# Reshaping a nanobody against a helix-turn-helix protein

The target, a helix-turn-helix domain protein from Acidobacteriaceae: MNLSSVGIPSNTNGQDASVNQSYSLPRDISSRFGRRLRELRQSRNLTQLAMAEQFGIDRSFISDVECGRKSISLPTLEVMALGFKLSLSDILRGI

The starting binder, a nanobody: DVQLQASGGGSVQAGGSLRLSCVASQNISDFLAMGWYRQVPGSQRERVALINPASPKYAGSVEGRFTISRDNAKNSIYLQMNNLKPEDSAVYYCRAADRRIYWGQGTQVTVSS

The target's site includes helix residues Glu53, Gln54 and Phe55, a loop from Gly56 to Asp58, and a largely hydrophobic helical face formed by Pro75, Thr76, Val79, Leu82 and Gly83. The binder meets it with its three binding loops, CDR1, CDR2 and CDR3, while its framework residue Arg47 forms a salt bridge with target Asp58.

All structures and outcomes here come from computational prediction and assessment of the interface, not from measurement. Each round makes one or more swaps in the baseline, the best binder so far. Numbering is sequential along each chain and follows no antibody scheme.

## CDR1, CDR2 and their neighbors

Should L50D, A54N and R99K be avoided as a set? Binder Leu50 rests on target Gly56 and Ala54 on target Pro75, while Arg99 grazes target Gln54.

Yes, predicted binding drops sharply, and the binder has no reliable placement. Putting polar groups at two nonpolar contacts may be the cause.

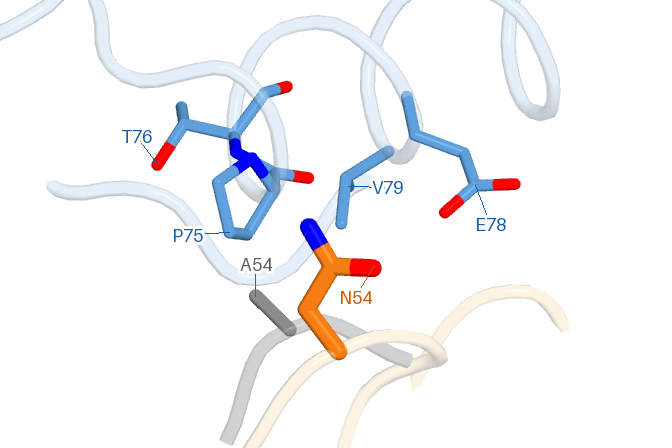
A54N overlaid on the baseline pose, with the old side chain gray, the new one orange, and target Pro75, Thr76, Glu78 and Val79 blue. Here and below, any dashes link polar atoms that lie close in one sampled model; the text goes by what most predictions agree on, which may be fewer bonds.

What do N52W, P53V and D98N do to the modelled strength of the complex? Binder Asn52 hydrogen-bonds to the target backbone at Phe55 and Gly56, Pro53 lies against target Val79 and Leu82, and Asp98's backbone bonds to target Gln54.

They are predicted to weaken it greatly, leaving no dependable pose. Tryptophan probably cannot reproduce asparagine's close backbone bonds, though the other swaps may contribute.

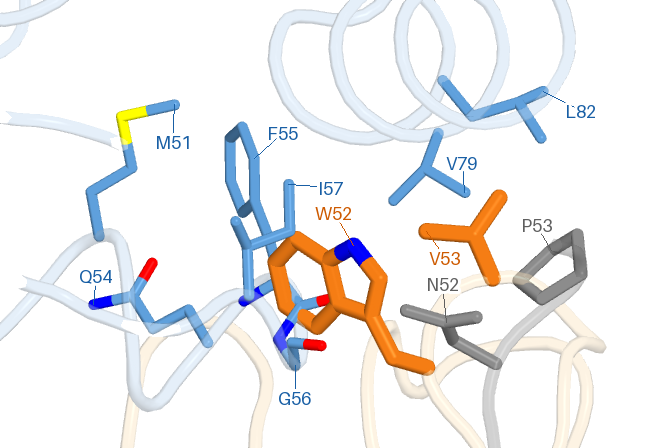
N52W and P53V overlaid on the baseline pose, near target Phe55, Gly56, Val79 and Leu82.

I'm curious: are L32S, N52T and A97S predicted to leave the target bound more firmly? Binder Leu32 sits against target Phe55, Val79 and Leu82, Asn52 bonds to the target backbone, and Ala97 brushes target Glu53 and Gln54.

No, less firmly, by prediction. Ser32 and Ser97 both bond to target Gln54's backbone, but Thr52 loses asparagine's bonds. Binder Lys57 replaces Arg47 in the salt bridge, and Ala54 leaves target Pro75. The losses seem to outweigh the gains.

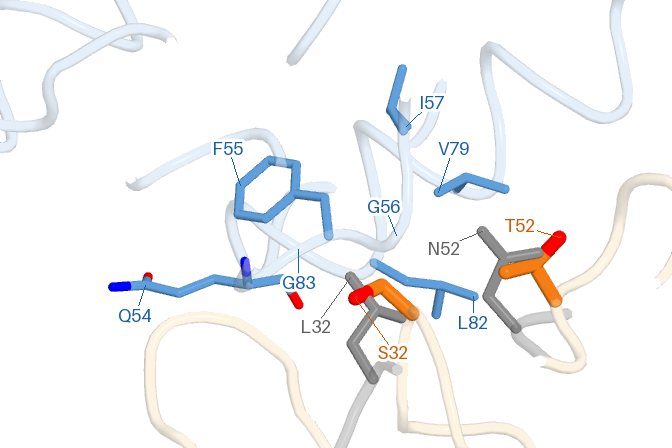
L32S and N52T beside target Gln54, Phe55, Gly56, Val79 and Leu82.

How does the variant with L32E, L50I and R95K stack up against the baseline? Binder Leu32 covers the target's hydrophobic patch, Leu50 meets target Gly56, and Arg95 just reaches target Glu53.

It falls far behind in predicted binding, with no trustworthy pose. Burying a glutamate against hydrophobic side chains is a plausible cost.

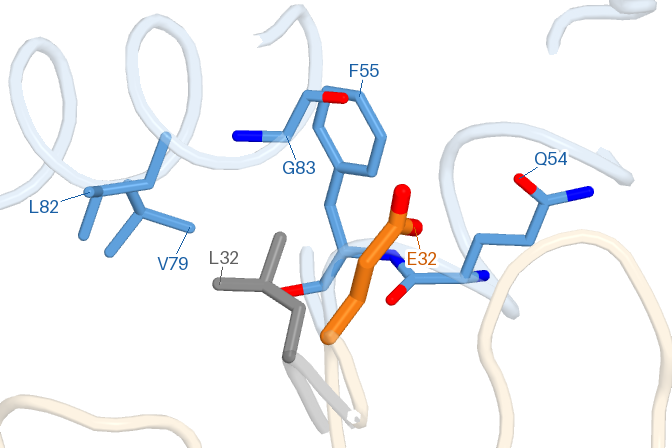
L32E overlaid on the baseline pose, near target Phe55, Val79 and Leu82.

Should the combination L32Y, L50F and R95Y be avoided? It replaces the same binder residues, which face target Phe55, Gly56 and Glu53 respectively.

Yes, computed binding falls steeply, and the binder's position becomes uncertain. The aromatic rings may be too bulky for this surface.

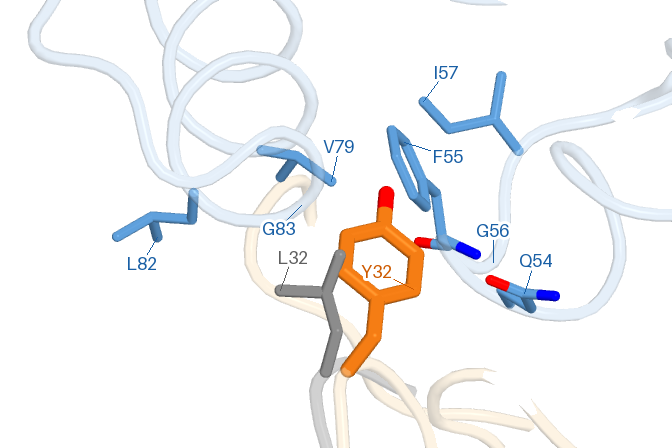
L32Y overlaid on the baseline pose, near target Phe55, Val79, Leu82 and Gly83.

What do L32F, A33L and N52W do to the complex? Binder Leu32 and Asn52 both touch target Val79, while Ala33 skims the target from Glu53 to Gly56.

They weaken it severely in the model, and no convincing arrangement emerges. All three side chains grow, which suggests crowding.

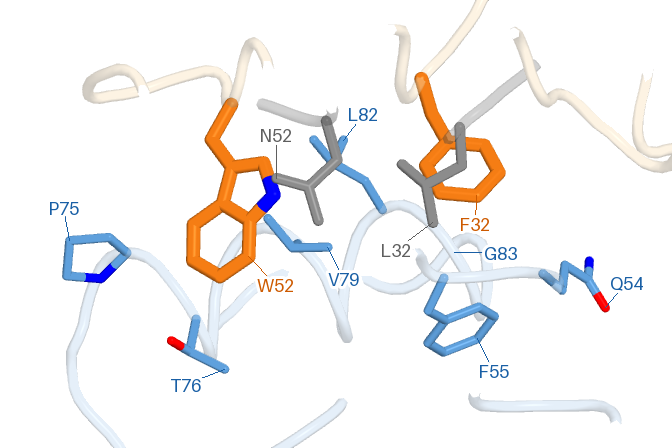
L32F and N52W with target Phe55, Pro75, Val79 and Leu82.

Are P53R, P56I and R99S expected to leave the target held more firmly than the baseline does? Binder Pro53 leans on target Val79 and Leu82, Pro56 has no consistent contact, and Arg99 grazes target Gln54.

Yes, more firmly in the prediction, and all three enter the baseline. Arg53 still touches target Leu82, while Ile56 and Ser99 add no direct contact. Binder Leu32 shifts from target Val79 toward Gln54 and Gly83, Ala54 gains target Thr76, and Asp98 loses its backbone bond. Removing two prolines may let CDR2 settle differently, but no swap can be credited individually.

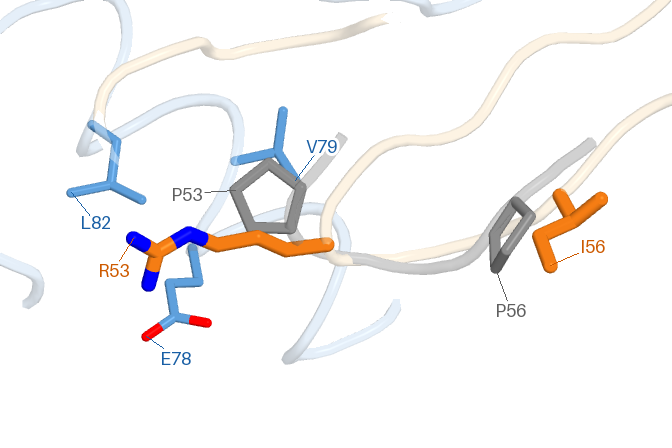
P53R and P56I with target Glu78, Val79 and Leu82.

## The loops around target Gln54 and Phe55

How does the variant with L32Y, D98E and I101L compare with the baseline? Binder Leu32 now nestles against target Gln54, Phe55, Leu82 and Gly83. Asp98 brushes target Gln54, and Ile101 lies on target Glu53 and Gln54.

It is far behind on computed binding and cannot be placed reliably. Tyrosine may again be too large, although the CDR3 swaps could also matter.

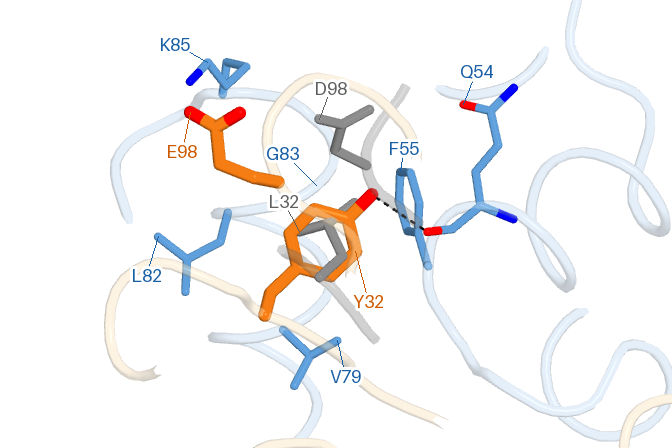
L32Y and D98E near target Gln54, Phe55, Leu82 and Lys85.

Should L32G, L50E and N52A be avoided together? Binder Leu32 covers target Phe55, Leu50 covers target Gly56, and Asn52 bonds to the backbone of both.

Yes, expected binding drops heavily, with no clear pose. The likely reason is that these swaps remove both nonpolar surface and a hydrogen-bonding amide.

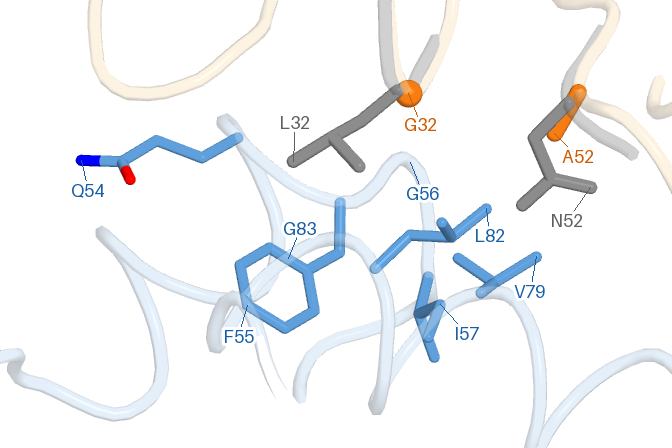
L32G and N52A overlaid on the baseline pose, near target Phe55, Gly56 and Leu82.

What does A97S alone do to the computed strength of the complex? Binder Ala97 now rests against target Gln54.

It strengthens the predicted complex greatly and joins the baseline. Ser97 keeps that contact and adds hydrogen bonds to the backbone of target Glu53 and Gln54. Its hydroxyl apparently reaches these polar groups with little added bulk. In the third round, the accompanying swaps may have masked this benefit.

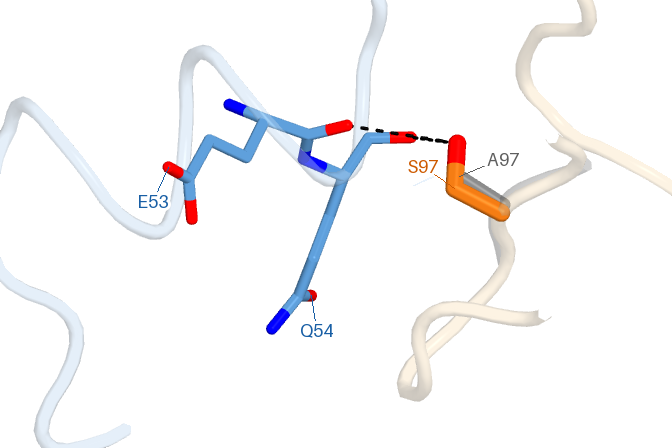
A97S beside target Glu53 and Gln54.

I'd like to know: is S97L predicted to leave the target bound more firmly? Binder Ser97 bonds to the backbone of target Glu53 and Gln54.

No, the modelled hold is much weaker and the pose uncertain. Leucine's side chain cannot make those bonds and probably needs more room.

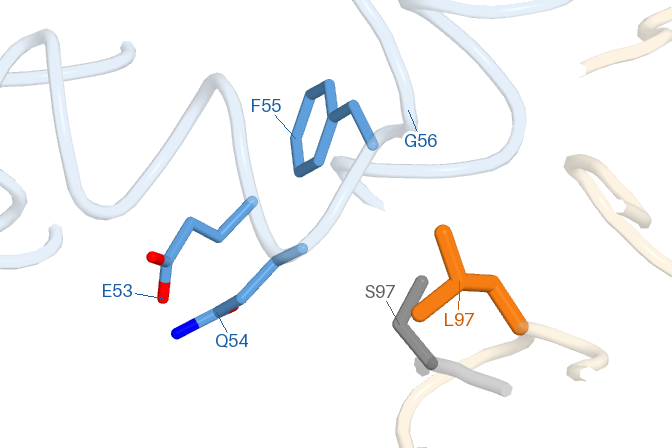
S97L with target Glu53, Gln54, Phe55 and Gly56.

How do A54K, S97N and S99A stack up against the baseline? Binder Ala54 touches target Pro75 and Thr76, Ser97 bonds to the target backbone, and Ser99's own backbone now bonds to target Gln54.

They trail far behind in predicted binding, without a credible pose. Lysine and asparagine may each overfill a spot suited to a small residue.

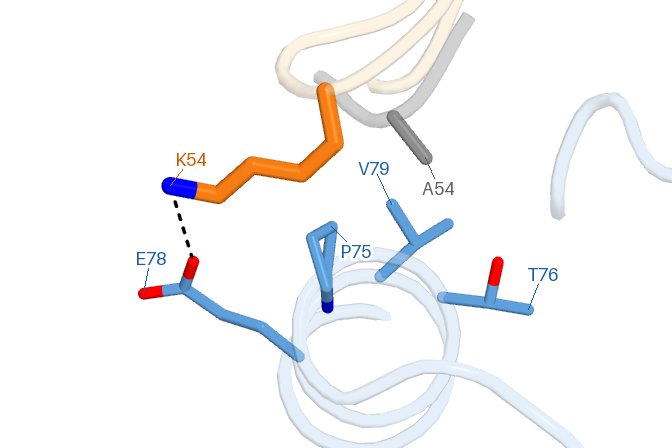
A54K near target Pro75, Thr76, Glu78 and Val79.

Should D98L be avoided? Binder Asp98 makes only glancing contact with target Gln54.

Yes, predicted binding drops a long way. Leu98 gains a backbone bond to target Gln54, but Ser97 loses its bond to target Glu53, and both Ser99's bond and Ile101's packing with target Gln54 disappear. Aspartate may help shape CDR3 despite touching so little itself.

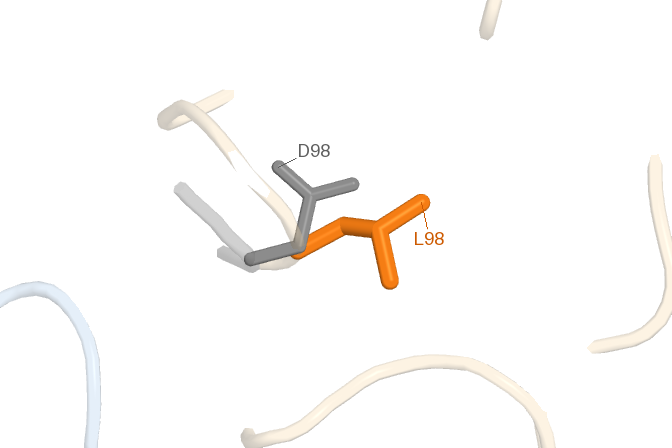
D98L, with no target residue near enough to be drawn.

What do M34L, S99I and I101L do to the complex? Binder Met34 has no regular target contact, Ser99's backbone bonds to target Gln54, and Ile101 covers target Glu53 and Gln54.

They weaken it considerably in the prediction. Leu34 stays off the target and Ile99 keeps the backbone bond, but Leu101 retains only target Glu53. That lost packing may contribute, though the contacts hardly explain so large a drop.

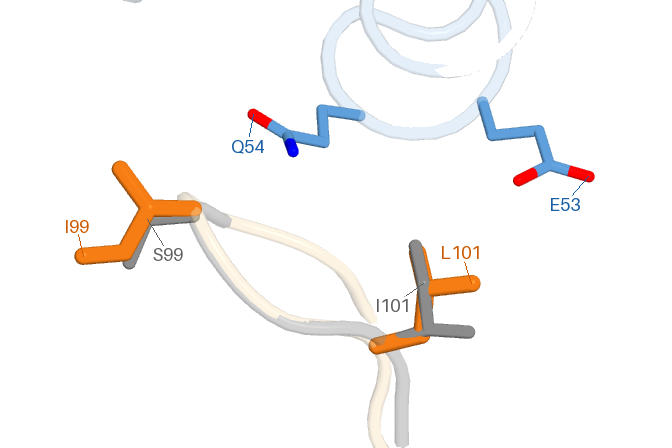
I101L and S99I beside target Glu53 and Gln54.

## The target's loop and hydrophobic face

I'm curious: do L50V, N52H and R95Q give a firmer predicted hold on the target? Binder Leu50 rests on target Gly56, Asn52 bonds to the target backbone at Phe55 and Gly56, and Arg95 now does so at Glu53.

No, the computed hold is far looser, and no pose stands out. Histidine's different geometry and glutamine's shorter reach may break those bonds.

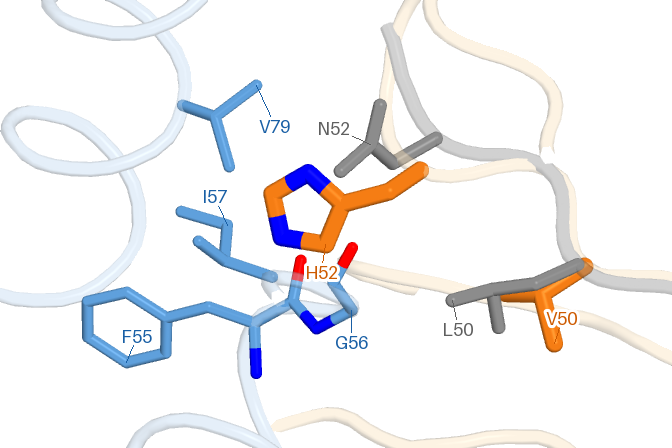
N52H and L50V overlaid on the baseline pose, near target Phe55, Gly56, Ile57 and Val79.

How does the variant with L32Y, R53I and S99G measure up? Binder Leu32 and Arg53 both touch target Leu82, and Ser99's backbone bonds to target Gln54.

It lands far behind the baseline in predicted binding, with its placement unresolved. Every Tyr32 variant fares this way, which casts suspicion on the ring without isolating it.

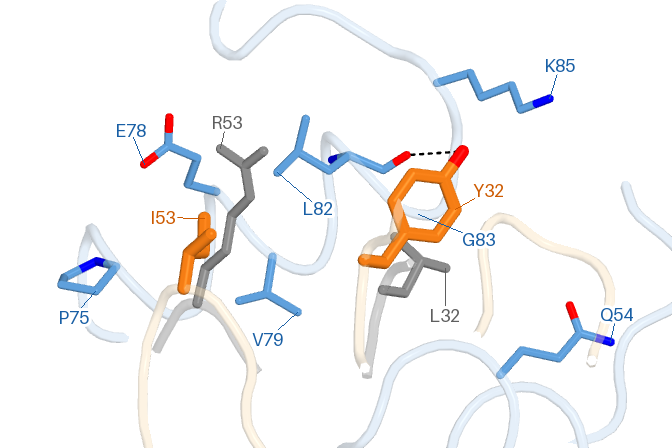
L32Y and R53I with target Gln54, Glu78, Val79 and Leu82.

Should L32H by itself be avoided? Binder Leu32 spans target Gln54, Phe55, Leu82 and Gly83.

Yes, modelled binding falls sharply. His32 keeps target Gln54 and Gly83 but loses the hydrophobic pair, Phe55 and Leu82. Binder Asn52 also loses its bond to target Phe55. A flat, polar ring seems a poor substitute for leucine's branched hydrocarbon.

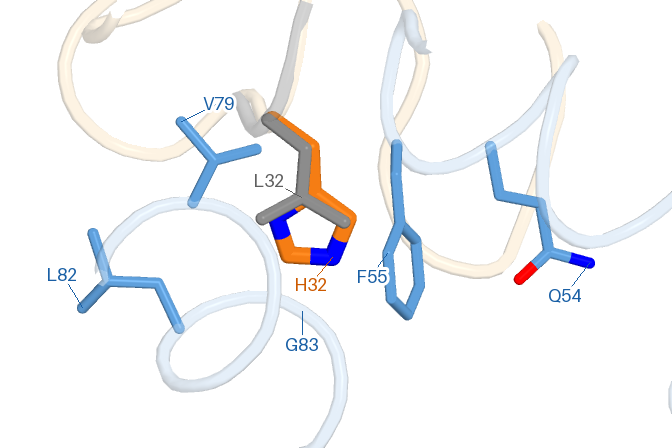
L32H among target Gln54, Phe55, Val79, Leu82 and Gly83.

## CDR3 at target Glu53 and Gln54

What does S97T do to the modelled strength of the complex? Binder Ser97 touches target Gln54 and bonds to the backbone there and at Glu53.

It weakens the predicted complex. Thr97 keeps only the bond to target Gln54, while binder Ser99 loses its backbone bond and Ile101 its packing. The extra methyl group probably nudges the loop out of position.

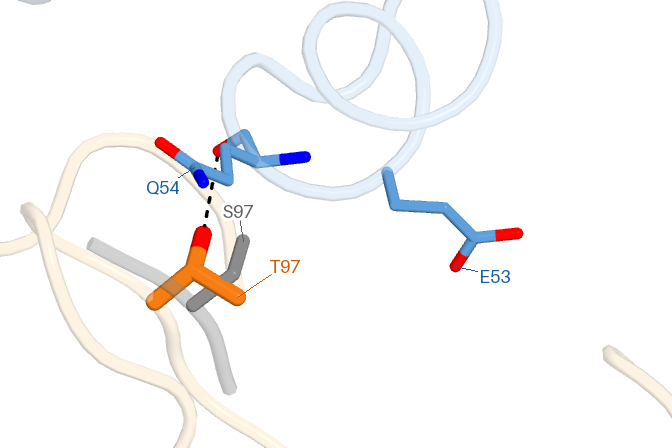
S97T next to target Glu53 and Gln54.

Is I101S predicted to leave the target bound more firmly than the baseline does? Binder Ile101 lies across target Glu53 and Gln54.

No, much less firmly, according to the prediction. Ser101 makes no lasting contact, and Ser99's bond to target Gln54 goes too. Even polar side chains offer carbon surface to rest against, and serine is probably too short to reach it.

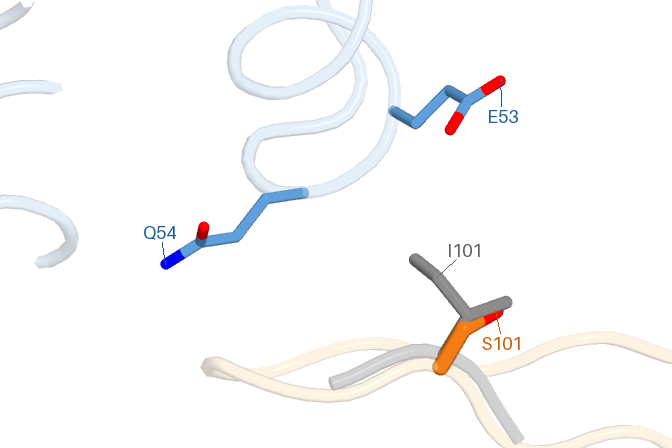
I101S with target Glu53 and Gln54.

## The whole interface

The best design carries P53R, P56I, A97S and R99S: DVQLQASGGGSVQAGGSLRLSCVASQNISDFLAMGWYRQVPGSQRERVALINRASIKYAGSVEGRFTISRDNAKNSIYLQMNNLKPEDSAVYYCRASDSRIYWGQGTQVTVSS

It is predicted to bind far better than the starting nanobody, with moderate confidence in the modelled interface.

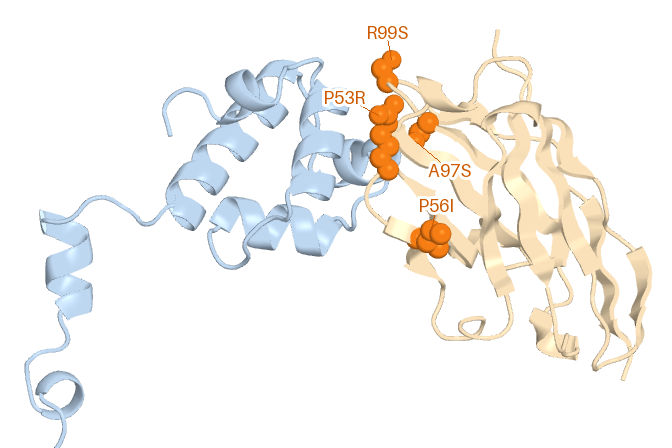
The whole final complex, with the target pale blue, the binder pale orange, and side chains that differ from the start as orange spheres.

So what does this target want from a binder? The predictions favor compact polar side chains that reach its backbone from Glu53 to Gly56. The clearest case is binder Ser97, where alanine, threonine and leucine each do worse in a direct comparison. Binder Asn52 and Arg95 also bond to this stretch, as does Ser99 through its own backbone, although these positions change only alongside others.

Around those bonds, the predictions favor aliphatic packing: binder Leu32 on target Phe55 and Leu82, and Ile101 on target Glu53 and Gln54. Single swaps support both. With less direct evidence, they favor keeping Leu50 on target Gly56, a small Ala54 against target Pro75 and Thr76, and the positive charges of Arg47 and Lys57 beside target Asp58. Binder Arg53, Ile56 and Ser99 are supported as a group.

The predictions argue against histidine at binder position 32, and probably other rings or polar residues there. They also disfavor the larger replacements for Ser97, serine in place of Ile101, and leucine in place of Asp98, a residue that hardly meets the target yet appears to keep its neighbors in contact.